# A nanobody against an exposed tyrosine on a helix-turn-helix protein

A tyrosine stood out from one helix of the target, an HTH domain-containing protein from Eubacteriales, offering both a ring to pack against and a hydroxyl for hydrogen bonding. The starting nanobody surrounded it, with CDR2 reaching toward a hydrophobic patch and CDR3 toward a more polar, arginine-bearing surface. Every structure and outcome here was computed, and nothing was measured.

Target sequence: MTGKLSTFERRIEILFFIISSKKVTLSELSKRYSVHKNTVYNDITFLGRYAPIRAKSGVNGGIFLMEDYHNRVFRYLSYDEERVLTEIIDTLDQPEKNIVSNIINKFSMPKTAI

Starting nanobody: QVQLQESGGGLVQAGGSLRLSCAASGSTSSIDIMGWYRQAPGKEREQVAGITRFGLTIYADSVKGRFTISRDNDTVYLQMNSLKPEDTAVYYCAAWRVPPGSDSFEPDYWGQGTQVTVSS

Predicted structure:
Amino acid sequence: MTGKLSTFERRIEILFFIISSKKVTLSELSKRYSVHKNTVYNDITFLGRYAPIRAKSGVNGGIFLMEDYHNRVFRYLSYDEERVLTEIIDTLDQPEKNIVSNIINKFSMPKTAI
Amino acid sequence: QVQLQESGGGLVQAGGSLRLSCAASGSTSSIDIMGWYRQAPGKEREQVAGITRFGLTIYADSVKGRFTISRDNDTVYLQMNSLKPEDTAVYYCAAWRVPPGSDSFEPDYWGQGTQVTVSS
């Protein structure tokens, strides 16, 4: 299954690409998806209706999401929350031990690949 | 349901500057992009610049570095510096909503146009 992305699929991929990136440019997106800059301009414009996209012009400019968007959309345990829950697990009996383990597995912040 | 009214065109010497304005009225909450197109005599209408509600701009290569688009709510401005005779055209304000399932890049609404003439 190697077909061309639909408009919707491309826009979803762009959103997740921006979420995982500090900053992107129209030129970078145009190259990444092999489409004209007008196409990715429309994609970003559409996404801006639903996500807090910002744009900064100039040499160090680009397209980015507000810094807290990741935390607001993906509700992860903080470092301290995860640490405390991990420490508590050893003091719990079943079934509570399983429940807390599942909370950690479900809401741990993604770790950088090895 | 959207009306666009341009102003600020006119005659200017090469190297000079002009500032165009366009005010949108009516059902403007549905507009994603406002911008400018131009049409020189005997040529097809071409994109000049566009700006979103969150300030993302796009420019034609021929005007990059010389023209600046800006937006204040439902009013857009085009600051045109270092004008050349080749910039002579009717300038049209344009507005559109980006379709959810299409790659179309076509304005939904057009102004009546304002003439810009750059003399040698």

Residues are numbered sequentially along each chain, without an antibody numbering scheme. Each variant was made from, and compared with, the best design up to that point, called the working design. Substitutions always refer to the nanobody.

## The flanks of target Tyr41

With T57I/I58A in CDR2, computed binding went down sharply. Ile58 had rested against the target's Lys37, Asn38 and Tyr41, while Thr57 only grazed Leu26 and Tyr41. The variant had no reliable pose. Shortening Ile58 may have removed useful packing, but the two substitutions could not be separated.

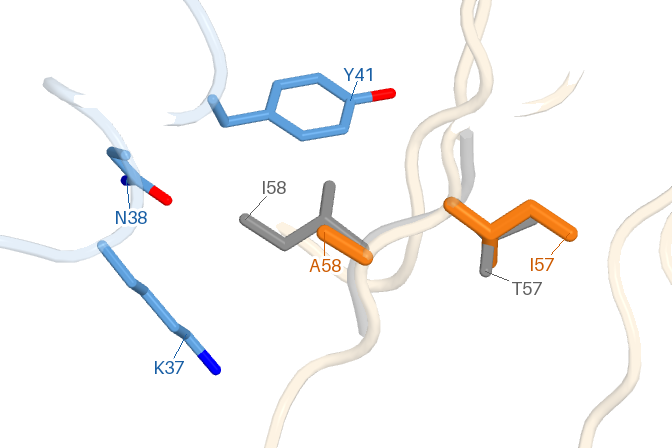
T57I/I58A laid onto the earlier pose near target Lys37, Asn38 and Tyr41, with old side chains gray, new ones orange and target residues blue. Only one of the repeated predictions is pictured each time, with dashes for its possible hydrogen bonds; only those that persist from model to model count as bonds in the text.

I33Y/F105V was also expected to be a much weaker binder. Ile33 in CDR1 had packed against target Tyr41 and Thr45, and Phe105 in CDR3 against Asn38, Tyr41 and Asn42. No convincing complex emerged, and either crowding at 33 or lost bulk at 105 could have been responsible.

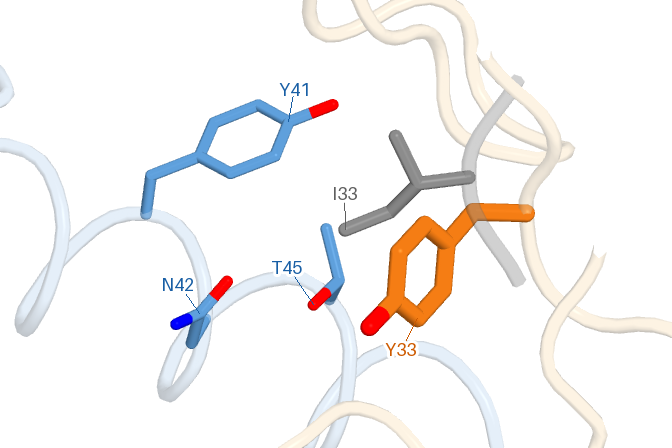
I33Y beside target Tyr41, Asn42 and Thr45.

## Target Asn42 and Thr45

W96R, in CDR3, increased predicted affinity. The tryptophan had hardly reached target Asn42, whereas arginine hydrogen-bonded to it, suggesting that a long, flexible donor suited this polar spot. Nearby, the binder's Phe105 traded its contact with Tyr41 for Thr39, and its Tyr59 lost a backbone hydrogen bond to Lys37. This variant became the working design.

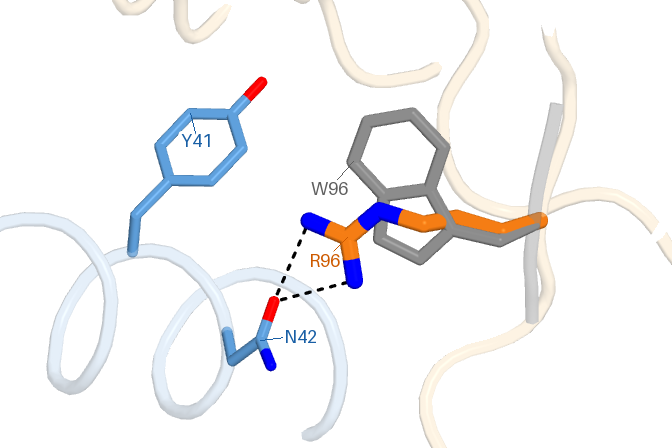
W96R with target Tyr41 and Asn42.

T52D, in CDR2, made the nanobody far less likely to bind, by the model. Thr52 had lain against target Tyr41 and Thr45, and with aspartate the nanobody could not be placed with confidence. Swapping threonine's methyl group for a charge probably cost too much in such a snug position.

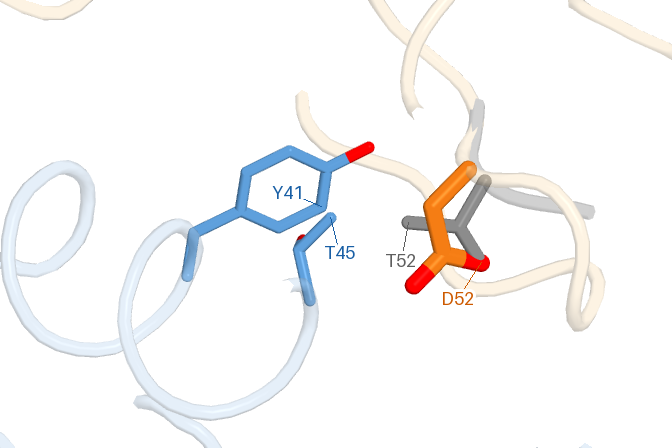
T52D laid onto the earlier pose beside target Tyr41 and Thr45.

## The tip of CDR2

Predicted affinity decreased steeply with F54Q. Phe54 had covered the target's Ile44, Thr45, Gly48 and Ile53. Glutamine stayed against Gly48 and Ile53 and hydrogen-bonded to the Gly48 backbone, but it let go of Ile44 and Thr45. The new bond apparently could not replace a broad nonpolar ring.

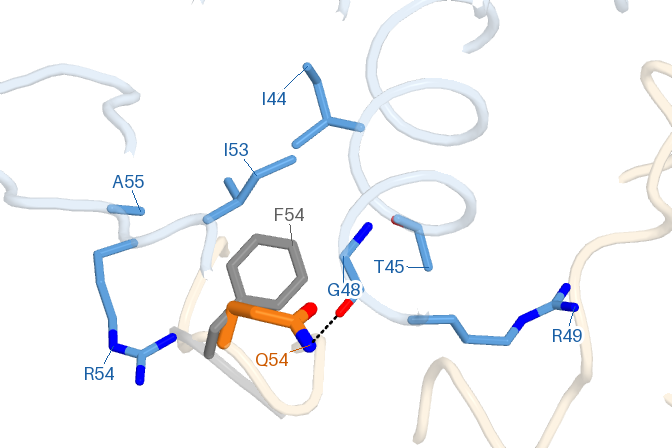
F54Q among target Ile44, Thr45, Gly48 and Ile53.

Next door, G55N was predicted to be harmless, though no help either. Glycine and asparagine both merely brushed the target's Ala55, so the added side chain seemed to have little to engage. The working design kept its glycine.

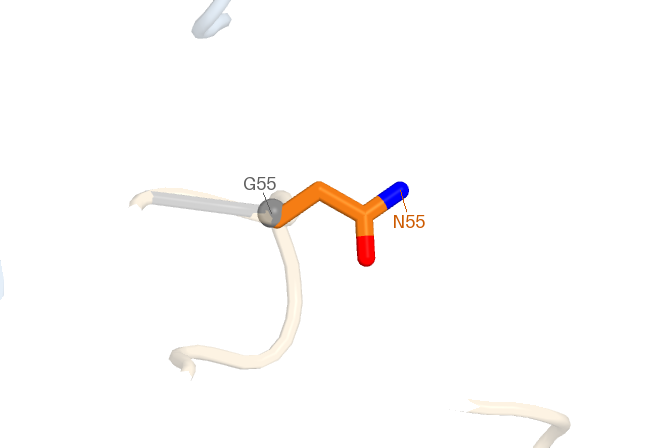
G55N, with no target residue close enough to be drawn.

Computed binding went down with F54E/R96S. Glutamate gave up the phenylalanine's packing and only skimmed target Ile53, while serine lost the arginine's bond to Asn42 and found no steady partner. Both losses fitted the earlier single substitutions, although the contacts did not explain why this pair suffered less than F54Q alone.

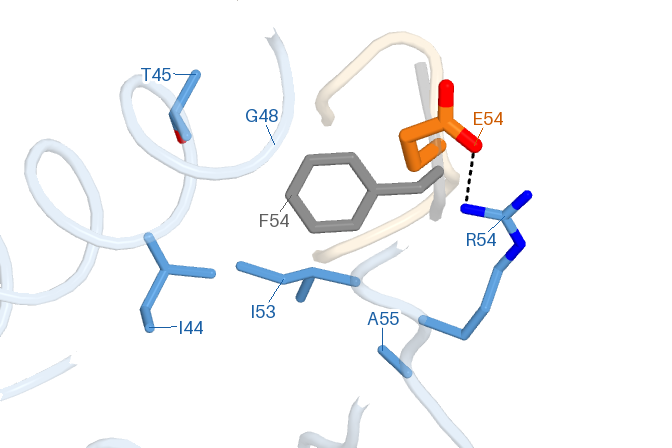
F54E near target Ile44, Thr45, Gly48 and Ile53.

## Tyr41 and the neighboring hydrophobic patch

I33Q/G50D, spanning CDR1 and CDR2, was expected to be a stronger binder. Gln33 retained the isoleucine's packing on target Tyr41 and Thr45 and added hydrogen bonds to Asn42 and Thr45. Asp50 kept the glycine's backbone-mediated bond to Tyr41, while its side chain packed against the tyrosine and hydrogen-bonded to it.

The surroundings adjusted too. The binder's Gln47, Thr52 and Tyr59 gained hydrogen bonds to Asn38, Tyr41 and Lys37 respectively, while Leu56 lost its bond to Tyr41 and Ile58 and Val98 shed some packing. Better pairing of the helix's polar groups plausibly explained the gain, though this variant could not divide the credit. Both substitutions joined Arg96 in the working design.

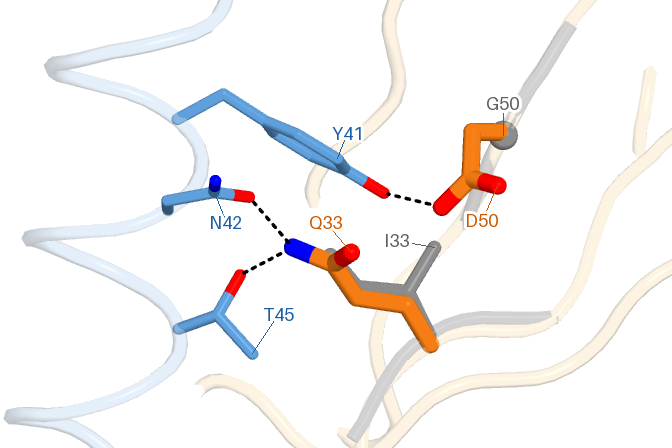
I33Q/G50D around target Tyr41, Asn42 and Thr45, with the old binder laid onto the new pose.

I58P/S104G was predicted to be very harmful. Ile58 had been packing on target Tyr41, and Ser104 in CDR3 had made a backbone hydrogen bond to Asn42. The variant yielded no dependable pose. Proline can disrupt a strand and glycine can loosen a loop, so either might have disturbed the binding surface.

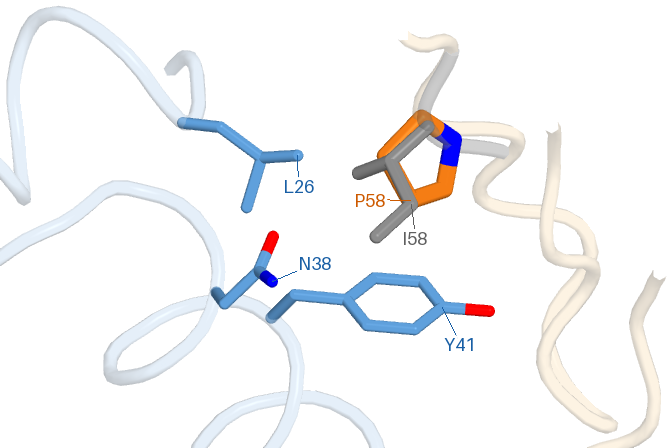
I58P laid onto the earlier pose near target Leu26, Asn38 and Tyr41.

L56V, in CDR2, brought a large decrease in predicted affinity. Leu56 had nestled among the target's Leu26, Tyr41, Ile44, Ala55 and Ile63. Valine reached all of these except Ala55, and over in CDR3, Pro100 lost its backbone bond to Arg11. The shorter side chain probably left the hollow underfilled.

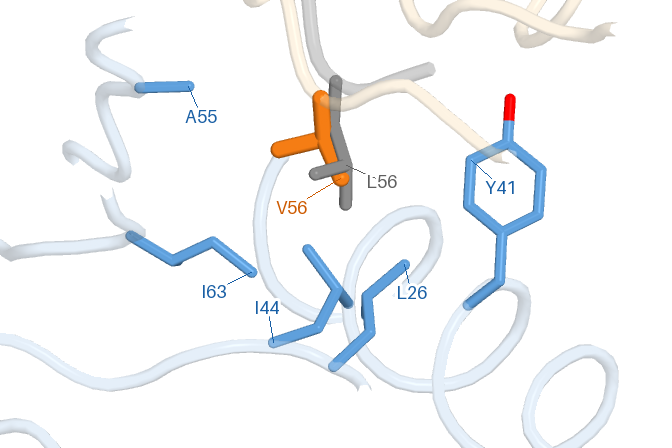
L56V among target Leu26, Tyr41, Ile44, Ala55 and Ile63.

I58T was much less likely to bind, by the model. Threonine still touched target Tyr41, as isoleucine had, but the binder's adjacent Tyr59 lost its backbone bond to Lys37. These modest changes hardly explained so large a drop, though a smaller, more polar residue may have covered the ring less well.

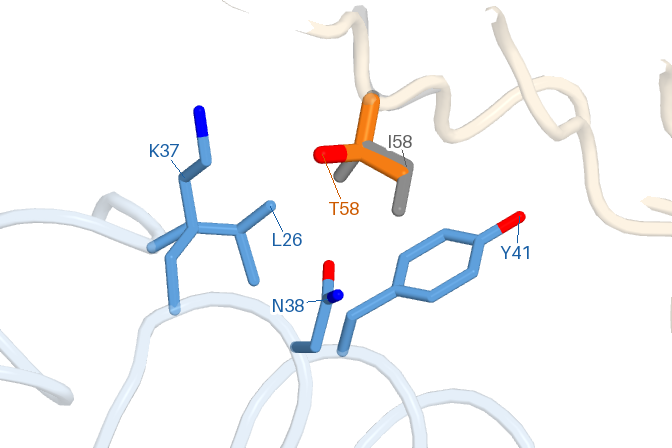
I58T near target Leu26, Lys37, Asn38 and Tyr41.

## Along the helix from Asn38 to Arg49

For D32G/F105I, computed binding fell a long way. Asp32 in CDR1 had packed on target Thr45 and formed a salt bridge with Arg49, while Phe105 had rested on Asn38 and Asn42. The variant's placement was too uncertain to read. Losing the salt bridge was one possible cause, and introducing a β-branched residue at 105 was another.

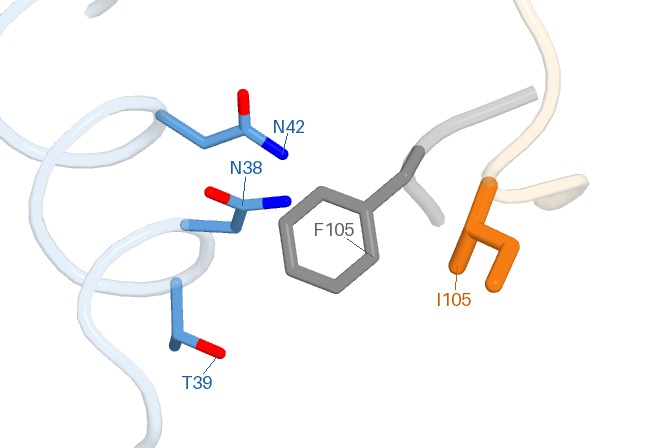
F105I laid onto the earlier pose near target Asn38, Thr39 and Asn42.

R97E, in CDR3, decreased predicted affinity. Arg97 had packed against target Arg49 despite their like charges, so an acid might have seemed the better partner. Yet glutamate scarcely touched Arg49 and formed no salt bridge, and the binder's Thr52 lost its bond to Tyr41. Arginine's reach and packing apparently outweighed the repulsion.

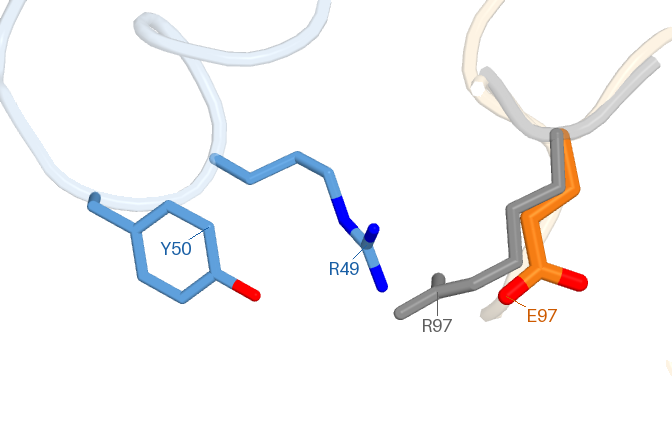
R97E beside target Arg49 and Tyr50.

Q33F/T57L was expected to be a far weaker binder. Phenylalanine packed on target Tyr41, Asn42 and Thr45 but could not make glutamine's hydrogen bonds. Leu57 gained a backbone bond to Tyr41, which Thr57 had only grazed, while the binder's Ile51 and the Asp50 side chain lost their hold on it. The polar network seemed to have been disrupted, though neither substitution could be blamed alone.

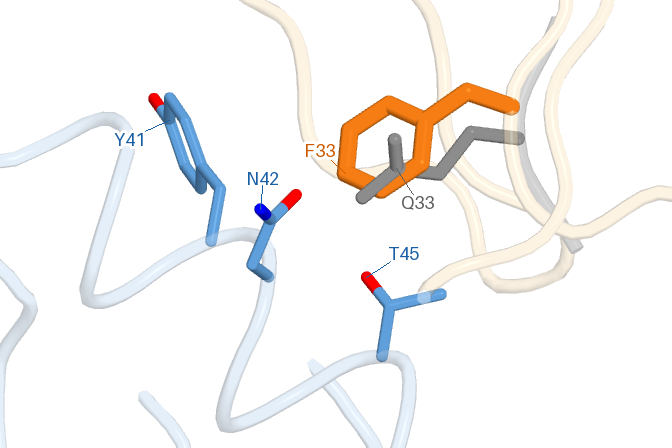
Q33F with target Tyr41, Asn42 and Thr45.

## The strands and the Arg49 edge

L56Y sent computed binding down sharply. Where leucine had fitted between the target's helices and its strand residues Ala55 and Ile63, tyrosine gave no credible pose. Taken with L56V, this suggested a hollow with a narrow size preference, too deep for valine and too tight or too nonpolar for tyrosine.

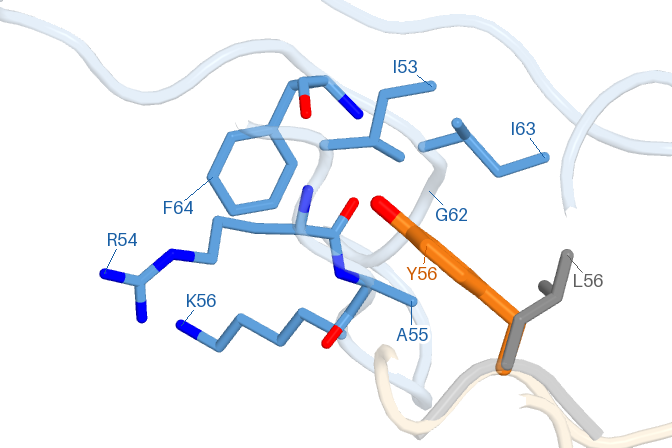
L56Y laid onto the earlier pose near target Ile53, Ala55 and Ile63.

D32W was predicted to be strongly harmful. Tryptophan lay against target Gly48 and Arg49 but surrendered aspartate's salt bridge and its contact with Thr45. In CDR3, Val98 left Asn42 and Pro99 lost its backbone bond to Arg11. A small acid evidently suited this edge better than a bulky ring.

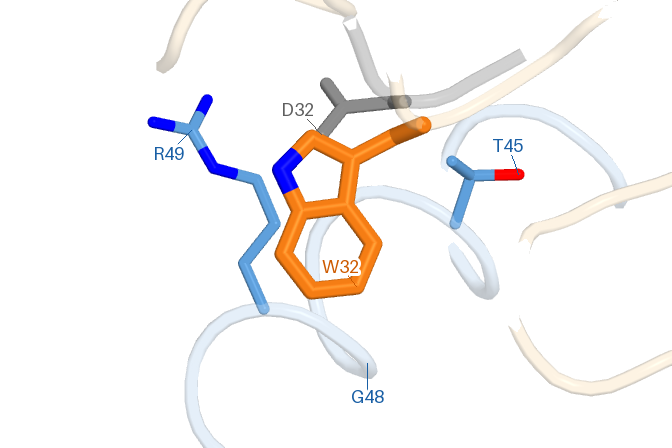
D32W beside target Thr45, Gly48 and Arg49.

## Polar partners from Thr7 to Asn42

With D103H in CDR3, the nanobody became far less likely to bind, by the model. Asp103 had hydrogen-bonded to target Thr7 and formed a salt bridge with Arg10, despite lying near the like-charged Asp43. Histidine produced no trustworthy pose, perhaps because it was bulkier and lacked the charge to pair with Arg10.

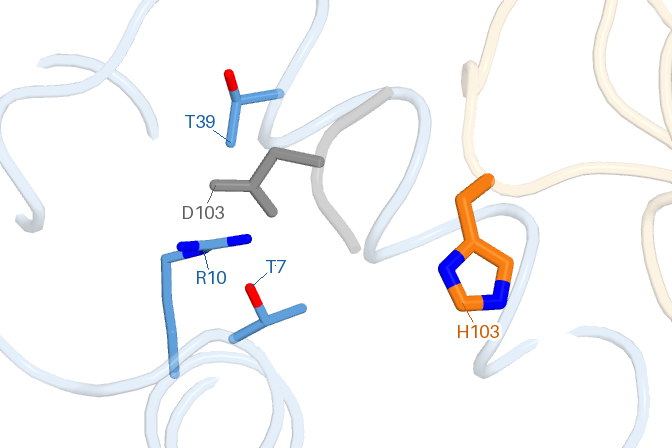
D103H laid onto the earlier pose near target Thr7, Arg10 and Thr39.

Predicted affinity decreased greatly with D50V. Valine preserved the packing and backbone-mediated bond to target Tyr41 but not the side-chain hydrogen bond, and the bonds gained earlier by the binder's Gln47, Thr52 and Tyr59 disappeared. This supported a role for Asp50 in organizing the polar network, without showing how much of the earlier gain came from Gln33.

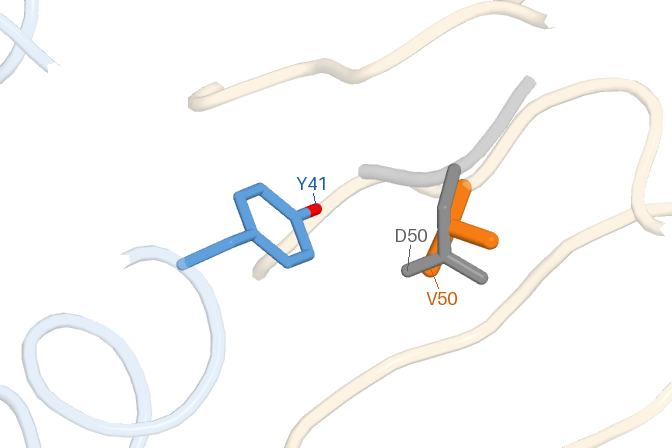
D50V against target Tyr41.

F105L left computed binding essentially unchanged. Leucine kept the phenylalanine's contact with target Asn38 but not with Asn42, and the binder's Asp103 gained packing on Thr7. An aromatic ring therefore seemed dispensable here, although the working design retained Phe105.

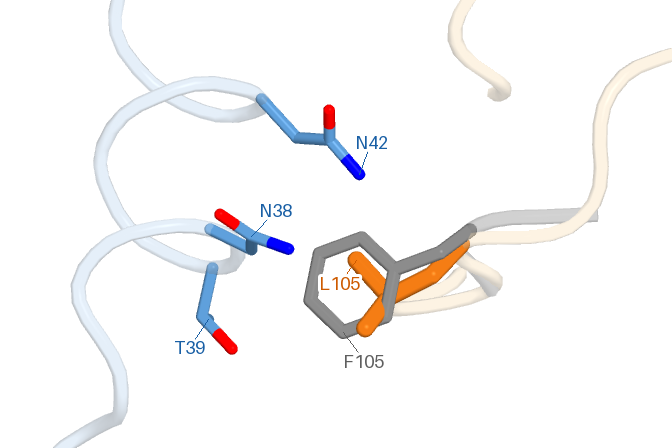
F105L near target Asn38, Thr39 and Asn42.

## What this target asks of a binder

The best design overall carried I33Q/G50D/W96R. It was expected to be a much stronger binder than the starting nanobody, with moderate confidence in its modelled interface.

Final nanobody: QVQLQESGGGLVQAGGSLRLSCAASGSTSSIDQMGWYRQAPGKEREQVADITRFGLTIYADSVKGRFTISRDNDTVYLQMNSLKPEDTAVYYCAARRVPPGSDSFEPDYWGQGTQVTVSS

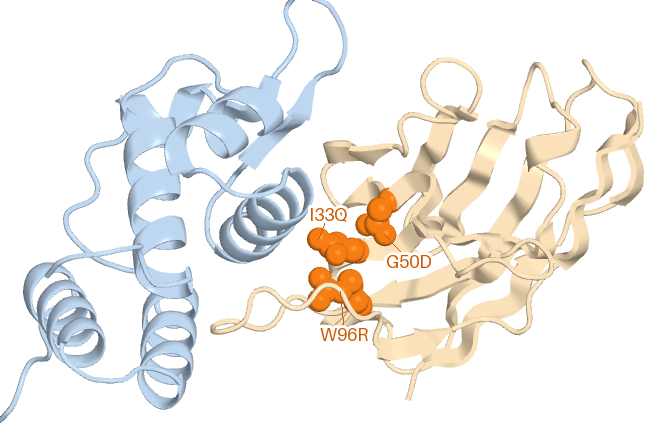
The whole final complex, with the target pale blue, the binder pale orange and side chains that differ from the start shown as orange spheres.

The predictions favored a binder that met the target's Tyr41, Asn42 and Thr45 with both packing and hydrogen bonds. That meant aspartate at binder position 50, a long donor such as arginine at 96, and glutamine at 33, which was only ever assessed alongside other substitutions. Thr52 and Ile58 supplied close packing on Tyr41.

On the hydrophobic patch formed by target Leu26, Ile44, Ile53, Ala55 and Ile63, the predictions favored phenylalanine at binder position 54 and leucine at 56. At the edges they favored acids at 32 and 103, facing target Arg49 and Arg10, and arginine over glutamate at 97. There was some freedom at binder positions 55 and 105, which accepted asparagine and leucine respectively.

The changes to avoid, by the model, were making positions 52, 54 or 58 more polar, resizing Leu56, and giving up the acids at 32, 50 or 103. Reversing a charge simply because like charges sat close together was also disfavored.